# Designing an antibody Fv against ribosomal protein L29

The target is 50S ribosomal protein L29 from Planctomycetota: MSIQNNHELAVTRKKLRLLEERVATLKGQSAADPHVRALTLRSLKSLVNQLREEIARYTAGMGARSTG

The starting Fv, with its heavy chain (HC) and light chain (LC) each numbered sequentially: VH: EVQLVQSGRGLVRPGGSLRLSCAASGFLLMAYPMSWVRQGPGMGLEWVSTIFPNPSVTYYVDSVKGRFTISRDNSKDTLFLHMTSLRAEDTAVYYCAKNNDYDSGLYSVDSWGQGTLVTVSS VL: DIVMTQSPSTLSASVGDRVTITCRASQSIGSYLAWYQQKPGKAPKLLMYKASNLYTGVPSRFSGSGSGTEFTLTISSLQTDDFATYYCQKESSIRLTFGPGTKVEIK

Modelled complex:
Amino acid sequence: MSIQNNHELAVTRKKLRLLEERVATLKGQSAADPHVRALTLRSLKSLVNQLREEIARYTAGMGARSTG
Amino acid sequence: EVQLVQSGRGLVRPGGSLRLSCAASGFLLMAYPMSWVRQGPGMGLEWVSTIFPNPSVTYYVDSVKGRFTISRDNSKDTLFLHMTSLRAEDTAVYYCAKNNDYDSGLYSVDSWGQGTLVTVSS
Amino acid sequence: DIVMTQSPSTLSASVGDRVTITCRASQSIGSYLAWYQQKPGKAPKLLMYKASNLYTGVPSRFSGSGSGTEFTLTISSLQTDDFATYYCQKESSIRLTFGPGTKVEIK
């Protein structure tokens, strides 16, 4: 789902912050199973990139509305 | 407070289908691996399936491969188990389970749903 | 696949007793073992993780030890709230492998 309004933007930014915190936490810990840790990190980074792209798309649309 | 609220019980005939749901609150569902664990009548706990934050990364116990599909809707904070080709041996209480976040470095389950009874009988 | 076993299957005890439950893995799992308590009709609750770490809110009369293939859960002075079934679980992989359970009953 793409971001449709400023409320959804705020919610998505909060989700992004929480995901980034999870990535940092997992990088700083030893792992019972390094393979599963790597899968989890890859999985989280995929979601981080997705949310960053959604935010960038919405904010670019805001810039277009401002110039228009 | 972490809460996992599951869908109600199901009664199906052998060969039938059923979709279980588990609504999450109090944590960001998309940040964690999630699992289903089942318990047959008078039996112990059996892991069924796990889904990762990337929902294309899924794992299943051999006895359910090809019949069960775990999925999640991160926008609705909901976990699902879609069961098809159900057999009598699939009769169990199904628990949705939040794996311990990796802050402790472990895959223990720190939060459980209330359970959904699935009965498969003629 | 790793097989988890528990002994005894059933244990009868009185309030105040020291209770020890054993869990064994068919291959080494390091220290990556969890313990759960389950009462009839209820979901399990996490007691211990990484063999010896007490989960938040669990009474200090519970303790765990072991590494490799053999692990124990000890209740130092059994209380009425402790009559339940206890499961161990391998934490070291995606497959959450549980032991068969140990039922602790009132004597």

All structures and outcomes here are computed rather than measured, so real binding may differ.

1. Problem: What does HC Y32V/F52D with LC Y32S do? HC Y32 rests against target R22, HC F52 against target V36, L39 and T40, and LC Y32 against target A32. Solution: The mutant is inferior by the score, and the parent sequence stays. HC D52 hydrogen-bonds to target T40, but HC V32 only grazes target R22, LC S32 loses contact, and the pose shifts. The new polar bonds probably cannot repay the loss of aromatic surface.

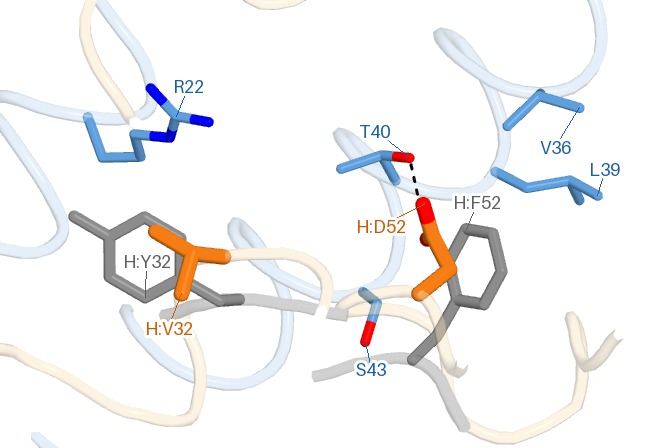
HC F52D and Y32V near target R22, V36, L39, T40 and S43, with old side chains gray, new ones orange and target residues blue. In every panel, a dashed line is a polar contact in that particular model; the text counts only contacts that most of the models share.

2. Problem: How does HC S104G/L106S fare? In CDR-H3, S104 brushes target Q29, while L106 has no lasting contact. Solution: This mutant is predicted to bind more tightly and becomes the parent sequence. The backbone of HC G104 hydrogen-bonds to target T40, and that of HC D101 to target R22, while HC S106 stays off the target. Smaller residues may let the loop settle close enough to use its main chain.

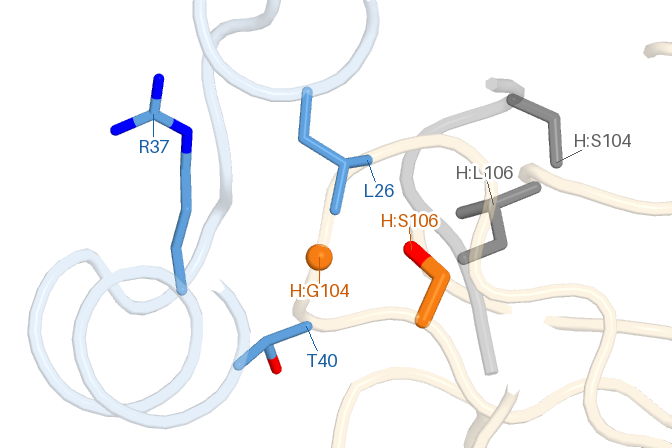
HC S104G and L106S near target L26, R37 and T40, with the old binder laid onto the new pose.

3. Problem: What follows from HC S56D with LC I94P? HC S56 sits clear of the target, and LC I94 leans on target V36. Solution: The pair is superior by the score, so both changes are carried forward. HC D56 still makes no regular contact, and LC P94 still meets target V36. Proline might stiffen CDR-L3, but the contacts do not explain the gain.

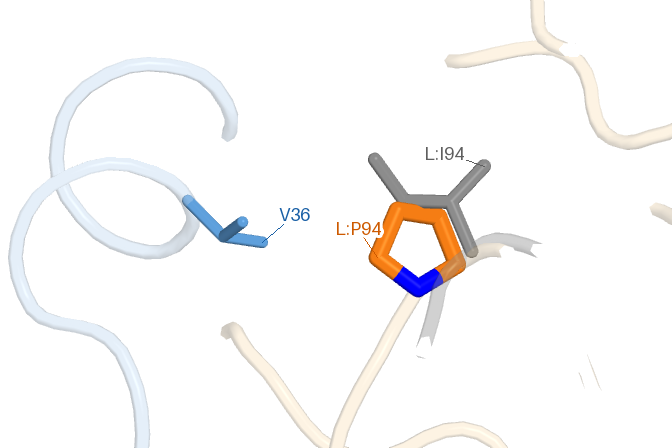
LC I94P beside target V36.

4. Problem: What happens with HC D103N and LC P94V? HC D103 lies against target Q29 and A31, and LC P94 against target V36. Solution: Predicted binding weakens, leaving the parent sequence in place. HC N103 keeps its neighbors and adds a hydrogen bond to the backbone of target S30, but LC V94 hardly reaches target V36. That looser nonpolar contact, or the lost charge, may outweigh the added bonding.

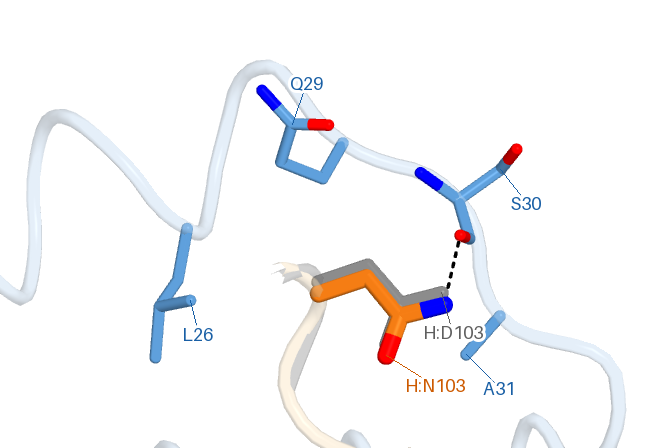
HC D103N with target L26, Q29, S30 and A31.

5. Problem: What is the effect of HC P33V/D101F? P33 skims target R22, which D101 holds through a salt bridge and a backbone hydrogen bond. Solution: The mutant is far inferior by the score and is dropped. HC F101 only brushes target R22, HC V33 only brushes target T40, and HC D103 comes away from target Q29 and A31. Phenylalanine cannot pair with arginine's charge as a carboxylate does, which likely contributes.

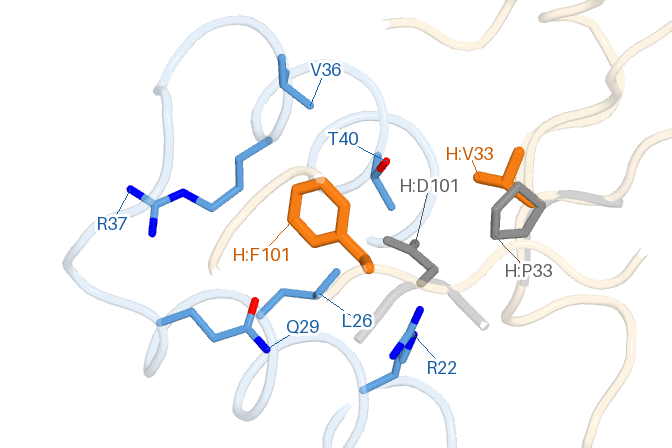
HC D101F and P33V amid target R22, L26, Q29, V36, R37 and T40.

6. Problem: How does LC Y32H/S92G compare? Y32 covers target A31 and A32 and hydrogen-bonds to the latter's backbone, while S92 lightly meets target A32 and D33. Solution: The parent sequence is kept, as the mutant is predicted to bind more weakly. LC H32 retains target A32 but not the hydrogen bond, and LC G92 makes only glancing contacts. CDR-H3 also trades some bonds for others. Histidine may be too short to stand in for tyrosine along this target loop.

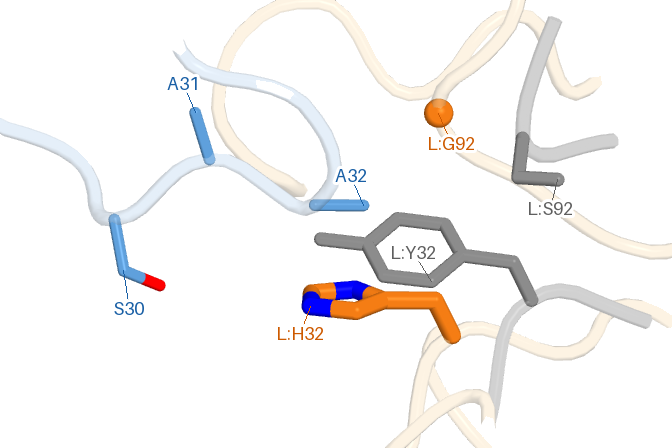
LC Y32H and S92G beside target S30, A31 and A32.

7. Problem: What comes of HC P33G/D103V? P33 is in slight contact with target R22, and D103 sits against target Q29 and A31. Solution: Predicted binding falls steeply, and neither change is kept. HC G33 is out of contact, HC V103 just reaches target Q29, and HC G104 loses its bond to target T40. Glycine may loosen CDR-H1, while a branched, nonpolar valine may unsettle CDR-H3.

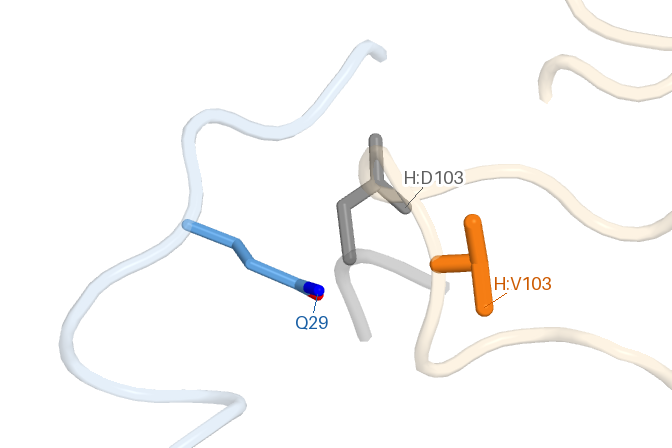
HC D103V near target Q29, with the old binder superposed on the new pose.

8. Problem: What does HC G104R/G105D do? The backbone of G104 bonds to target T40, and G105 grazes target A31 and V36. Solution: By the score, this mutant is far inferior, so the glycines stay. HC D105 forms a salt bridge with target R37, and HC R104 lies along target T25, L26 and Q29. However, R104 also brings positive charge close to target R22, and HC D101 loses its backbone bond there. Repulsion and crowding are plausible causes.

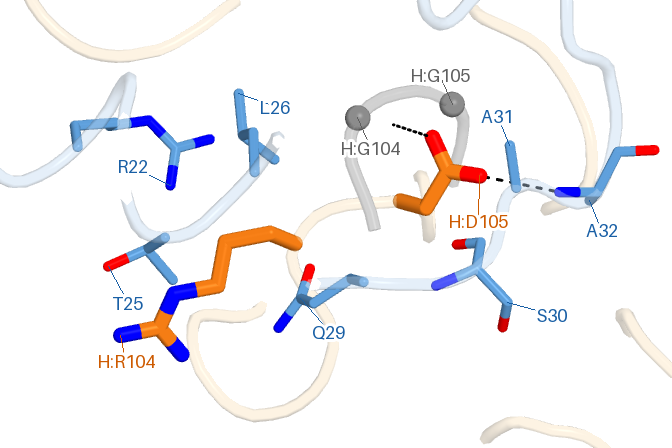
HC G104R and G105D near target R22, T25, L26 and Q29 through A32, with the old binder laid onto the new pose.

9. Problem: Where does HC F52W/D103F/G104Y lead? F52 covers target L39, T40 and S43, D103 meets target Q29 and A31, and G104 bonds to target T40. Solution: The mutant is expected to bind much more weakly and is discarded. HC W52 and Y104 barely reach target T40 and D33 respectively, and HC F103 has no stable partner. HC P53 and N54 lose packing too. The larger rings seem to hold the loops away from the target.

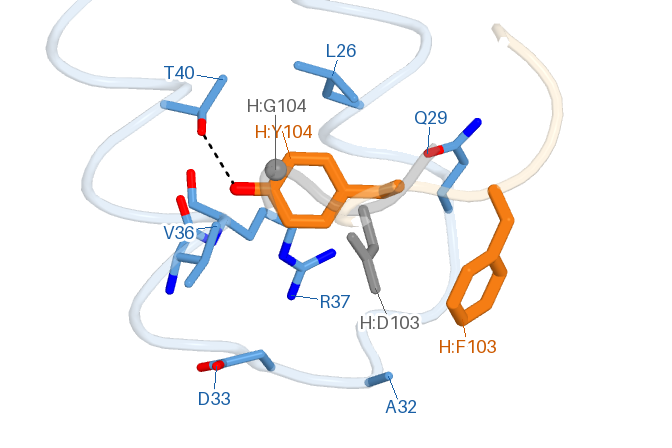
HC D103F and G104Y near target L26, Q29, A32, D33, V36, R37 and T40, with the old binder overlaid on the new pose.

10. Problem: How does HC L28F/Y107I perform? L28 nestles against target K15, L18 and L19, and Y107 against target V36. Solution: The score puts it far below the parent sequence, which stands. HC F28 exchanges target L19 for K14, while HC I107 and LC P94 both lose target V36. Uncovering these nonpolar spots probably costs more than the new ring provides.

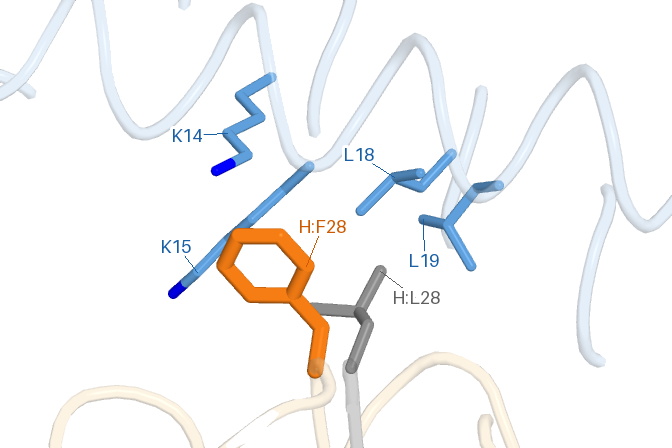
HC L28F against target K14, K15, L18 and L19.

11. Problem: What results from HC F52M/P53Y/D103N? F52 and P53 together cover target L39, T40, S43 and L44, and D103 touches target Q29 and A31. Solution: Binding is predicted to be far weaker, and the changes are set aside. HC Y53 hydrogen-bonds to target R22, and HC N103 to the backbone of target S30. Yet HC M52 loses contact and HC N54 lets go of target S43, suggesting that CDR-H2 no longer fits along the helix.

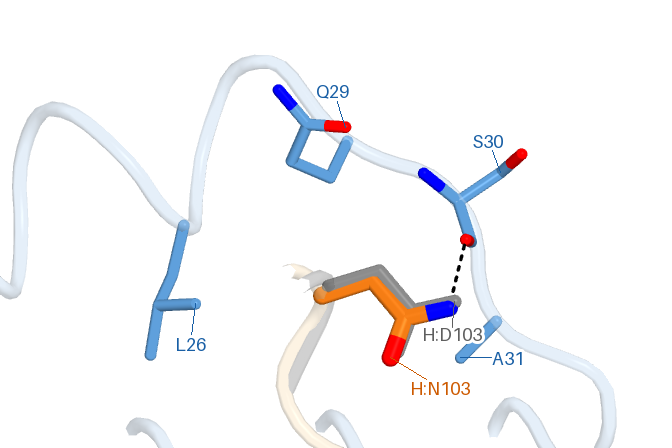
HC D103N beside target L26, Q29, S30 and A31.

12. Problem: What about HC D56G/G104I? D56 has no regular target partner, while G104 bonds to target T40 through its backbone. Solution: This mutant is far inferior by the score and goes no further. The prediction cannot place it reliably, so its contacts are unknown. Crowding at HC 104 would fit the arginine and tyrosine mutants, though HC D56G could also matter.

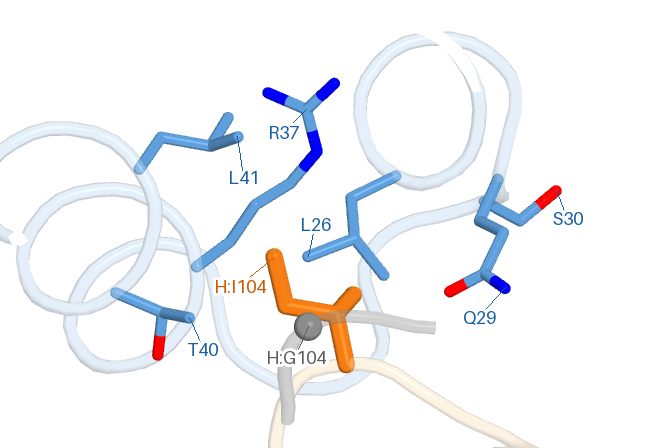
HC G104I with target L26, Q29, S30, R37, T40 and L41.

13. Problem: What happens with HC V57N/D101E and LC K50S? HC D101 forms a salt bridge with target R22, while HC V57 and LC K50 have no lasting contact. Solution: Tighter binding is predicted, and the mutant becomes the parent sequence. HC E101 keeps the salt bridge, and its backbone bonds to target R22 and Q29. HC N57 brushes target S43, and LC S50 stays clear. Elsewhere, HC G104 bonds to target Q29, HC P33 meets target T40, and LC Y32 bonds to the backbone of target D33. Glutamate's extra reach may let the loops reseat, though no change is tested alone.

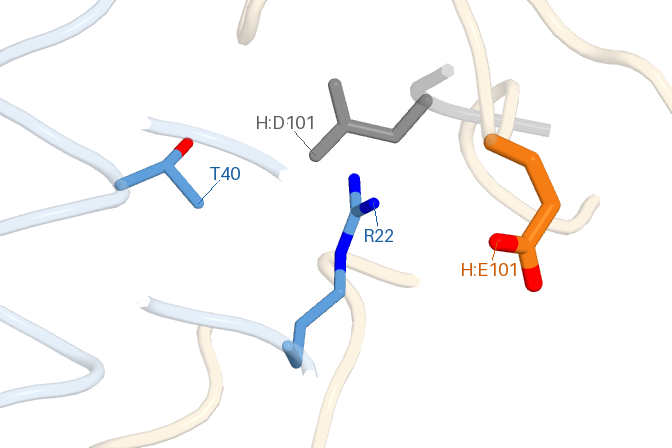
HC D101E with target R22 and T40.

14. Problem: How does HC A31V/S106N/Y107M fare? A31 skims target L19, R22 and L44, and S106 skims target V36. Y107 rests on target V36 and hydrogen-bonds to target T40. Solution: The mutant is inferior by the score and is not adopted. HC V31 contacts target L18, L19 and R22, and HC N106 bonds to the backbone of target D33. HC M107 keeps target V36 but has no hydroxyl for T40. Since HC L28 loses target L19 and LC Y32 loses its bond to target D33, the new contacts appear to displace existing ones.

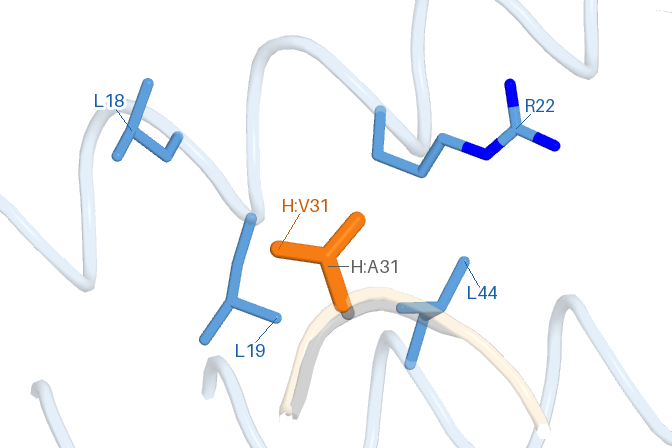
HC A31V among target L18, L19, R22 and L44.

15. Problem: What is the effect of HC Y32L/F52L/P53Q? Y32 lies on target R22, F52 on target L39, T40 and S43, and P53 on target S43, L44 and L47. Solution: Predicted binding drops sharply, so the parent sequence remains. HC L32 and Q53 largely keep the old partners, but HC L52 retains only target S43, and HC P33 leaves target T40. Leucine probably cannot cover the helix as phenylalanine's broad ring does.

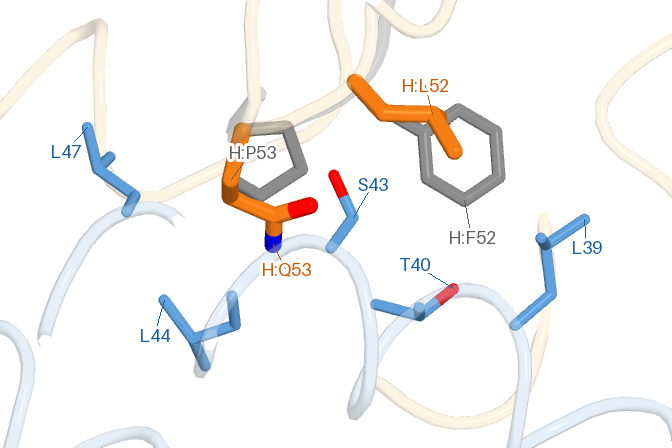
HC P53Q and F52L along target L39, T40, S43, L44 and L47.

16. Problem: What does HC L28I/P53K/Y107W do? L28 touches target K15, L18 and L19, P53 touches target S43, L44 and L47, and Y107 engages target V36 and T40. Solution: Far inferior by the score, the mutant is dropped. No dependable binding arrangement emerges, so contacts offer no explanation. A charged lysine facing the target's leucines is one possible cause.

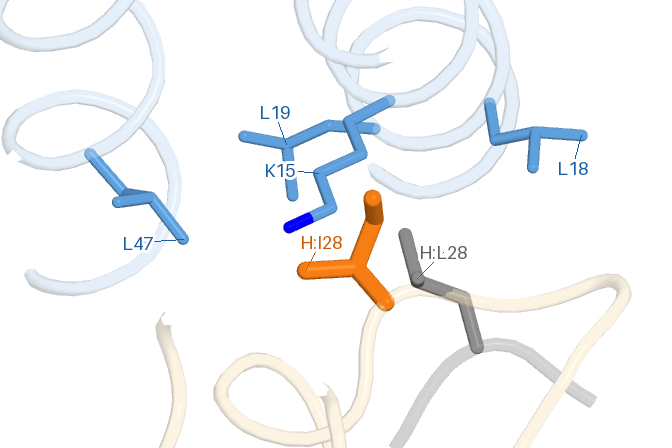
HC L28I near target K15, L18, L19 and L47.

17. Problem: How does HC P33S/N54H with LC Y32F compare? HC P33 meets target T40, and HC N54 hydrogen-bonds to target S43 and S46. LC Y32 covers target A32, D33 and V36 and bonds to the D33 backbone. Solution: The mutant is predicted to bind far more weakly and is not kept. HC S33 loses contact, HC H54 holds target S43 but not S46, and LC F32 retains only target A32. The missing tyrosine hydroxyl and asparagine amide likely both matter, alongside the lost proline.

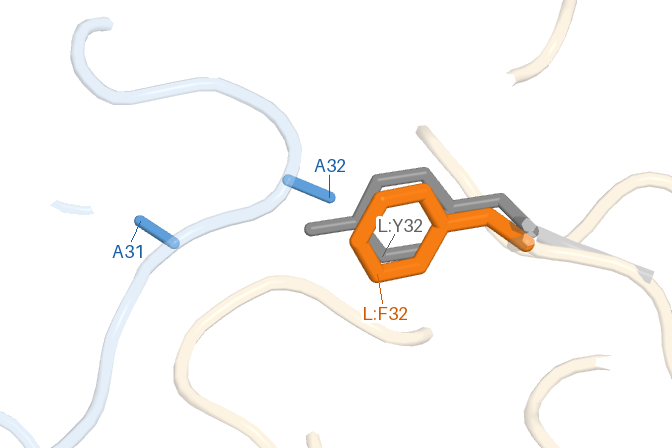
LC Y32F beside target A31 and A32, with the old binder laid onto the new pose.

18. Problem: What follows from HC A31G with LC S92V? HC A31 lightly touches target L19, R22 and L44, and LC S92 grazes target V36. Solution: The score is far inferior, and the parent sequence holds. HC G31 keeps the same faint contacts, while LC V92 presses on target D33 and LC Y32 loses target V36. Valine may suit an acidic neighbor poorly, but these modest shifts do not fully explain so large a drop.

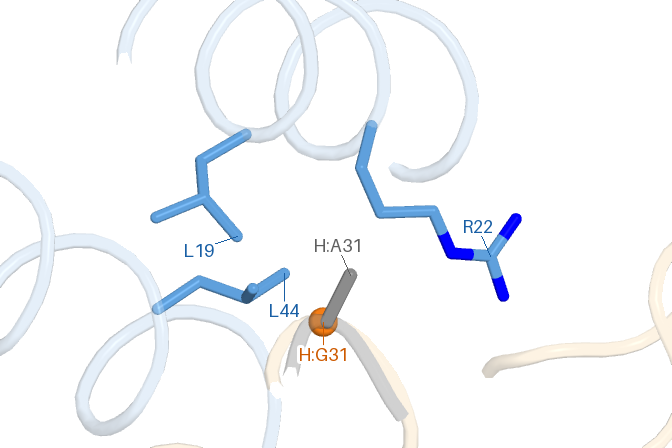
HC A31G near target L19, R22 and L44.

The best design is mutant 13, which carries HC S56D/V57N/D101E/S104G/L106S and LC K50S/I94P. It is far superior to the start by the score, and its interface is predicted with confidence.

Its sequence: VH: EVQLVQSGRGLVRPGGSLRLSCAASGFLLMAYPMSWVRQGPGMGLEWVSTIFPNPDNTYYVDSVKGRFTISRDNSKDTLFLHMTSLRAEDTAVYYCAKNNEYDGGSYSVDSWGQGTLVTVSS VL: DIVMTQSPSTLSASVGDRVTITCRASQSIGSYLAWYQQKPGKAPKLLMYSASNLYTGVPSRFSGSGSGTEFTLTISSLQTDDFATYYCQKESSPRLTFGPGTKVEIK

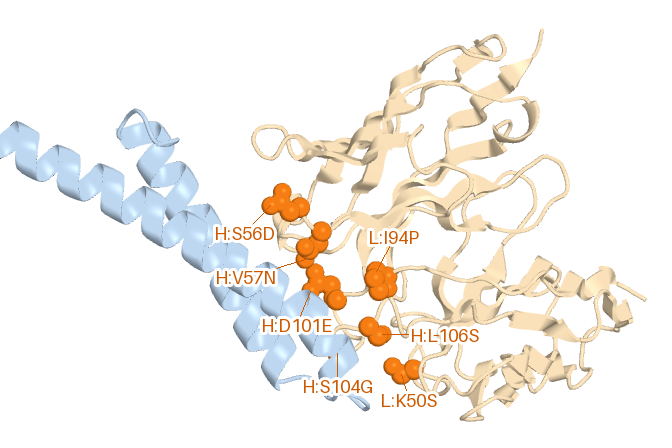
The final complex, with the target pale blue, the binder pale orange and side chains that differ from the start as orange spheres.

What does this target want from a binder? Because the changes came in groups, any lesson about a single position is an inference. On the target's helices, the predictions favor nonpolar cover: HC L28 and M30 over the patch around target L18, L19 and L47, and HC P33, F52 and P53 along target L39, T40, S43 and L44. Beside them, HC N54 offers polar bonds to target S43 and S46.

Around target R22, the predictions favor an acid at HC 101, glutamate in the best design, with HC Y32 alongside. Glycine at HC 104 appears to let the CDR-H3 backbone approach target Q29. Tyrosine suits HC 107 and LC 32, where the rings meet target V36 and the hydroxyls can reach target T40 and the D33 backbone.

The predictions argue against bulk at HC 104, positive charge near target R22, and replacing HC P33, F52, P53 or the contacting tyrosines. They also caution against adding a hydrogen bond or salt bridge at the expense of packing that is already in place.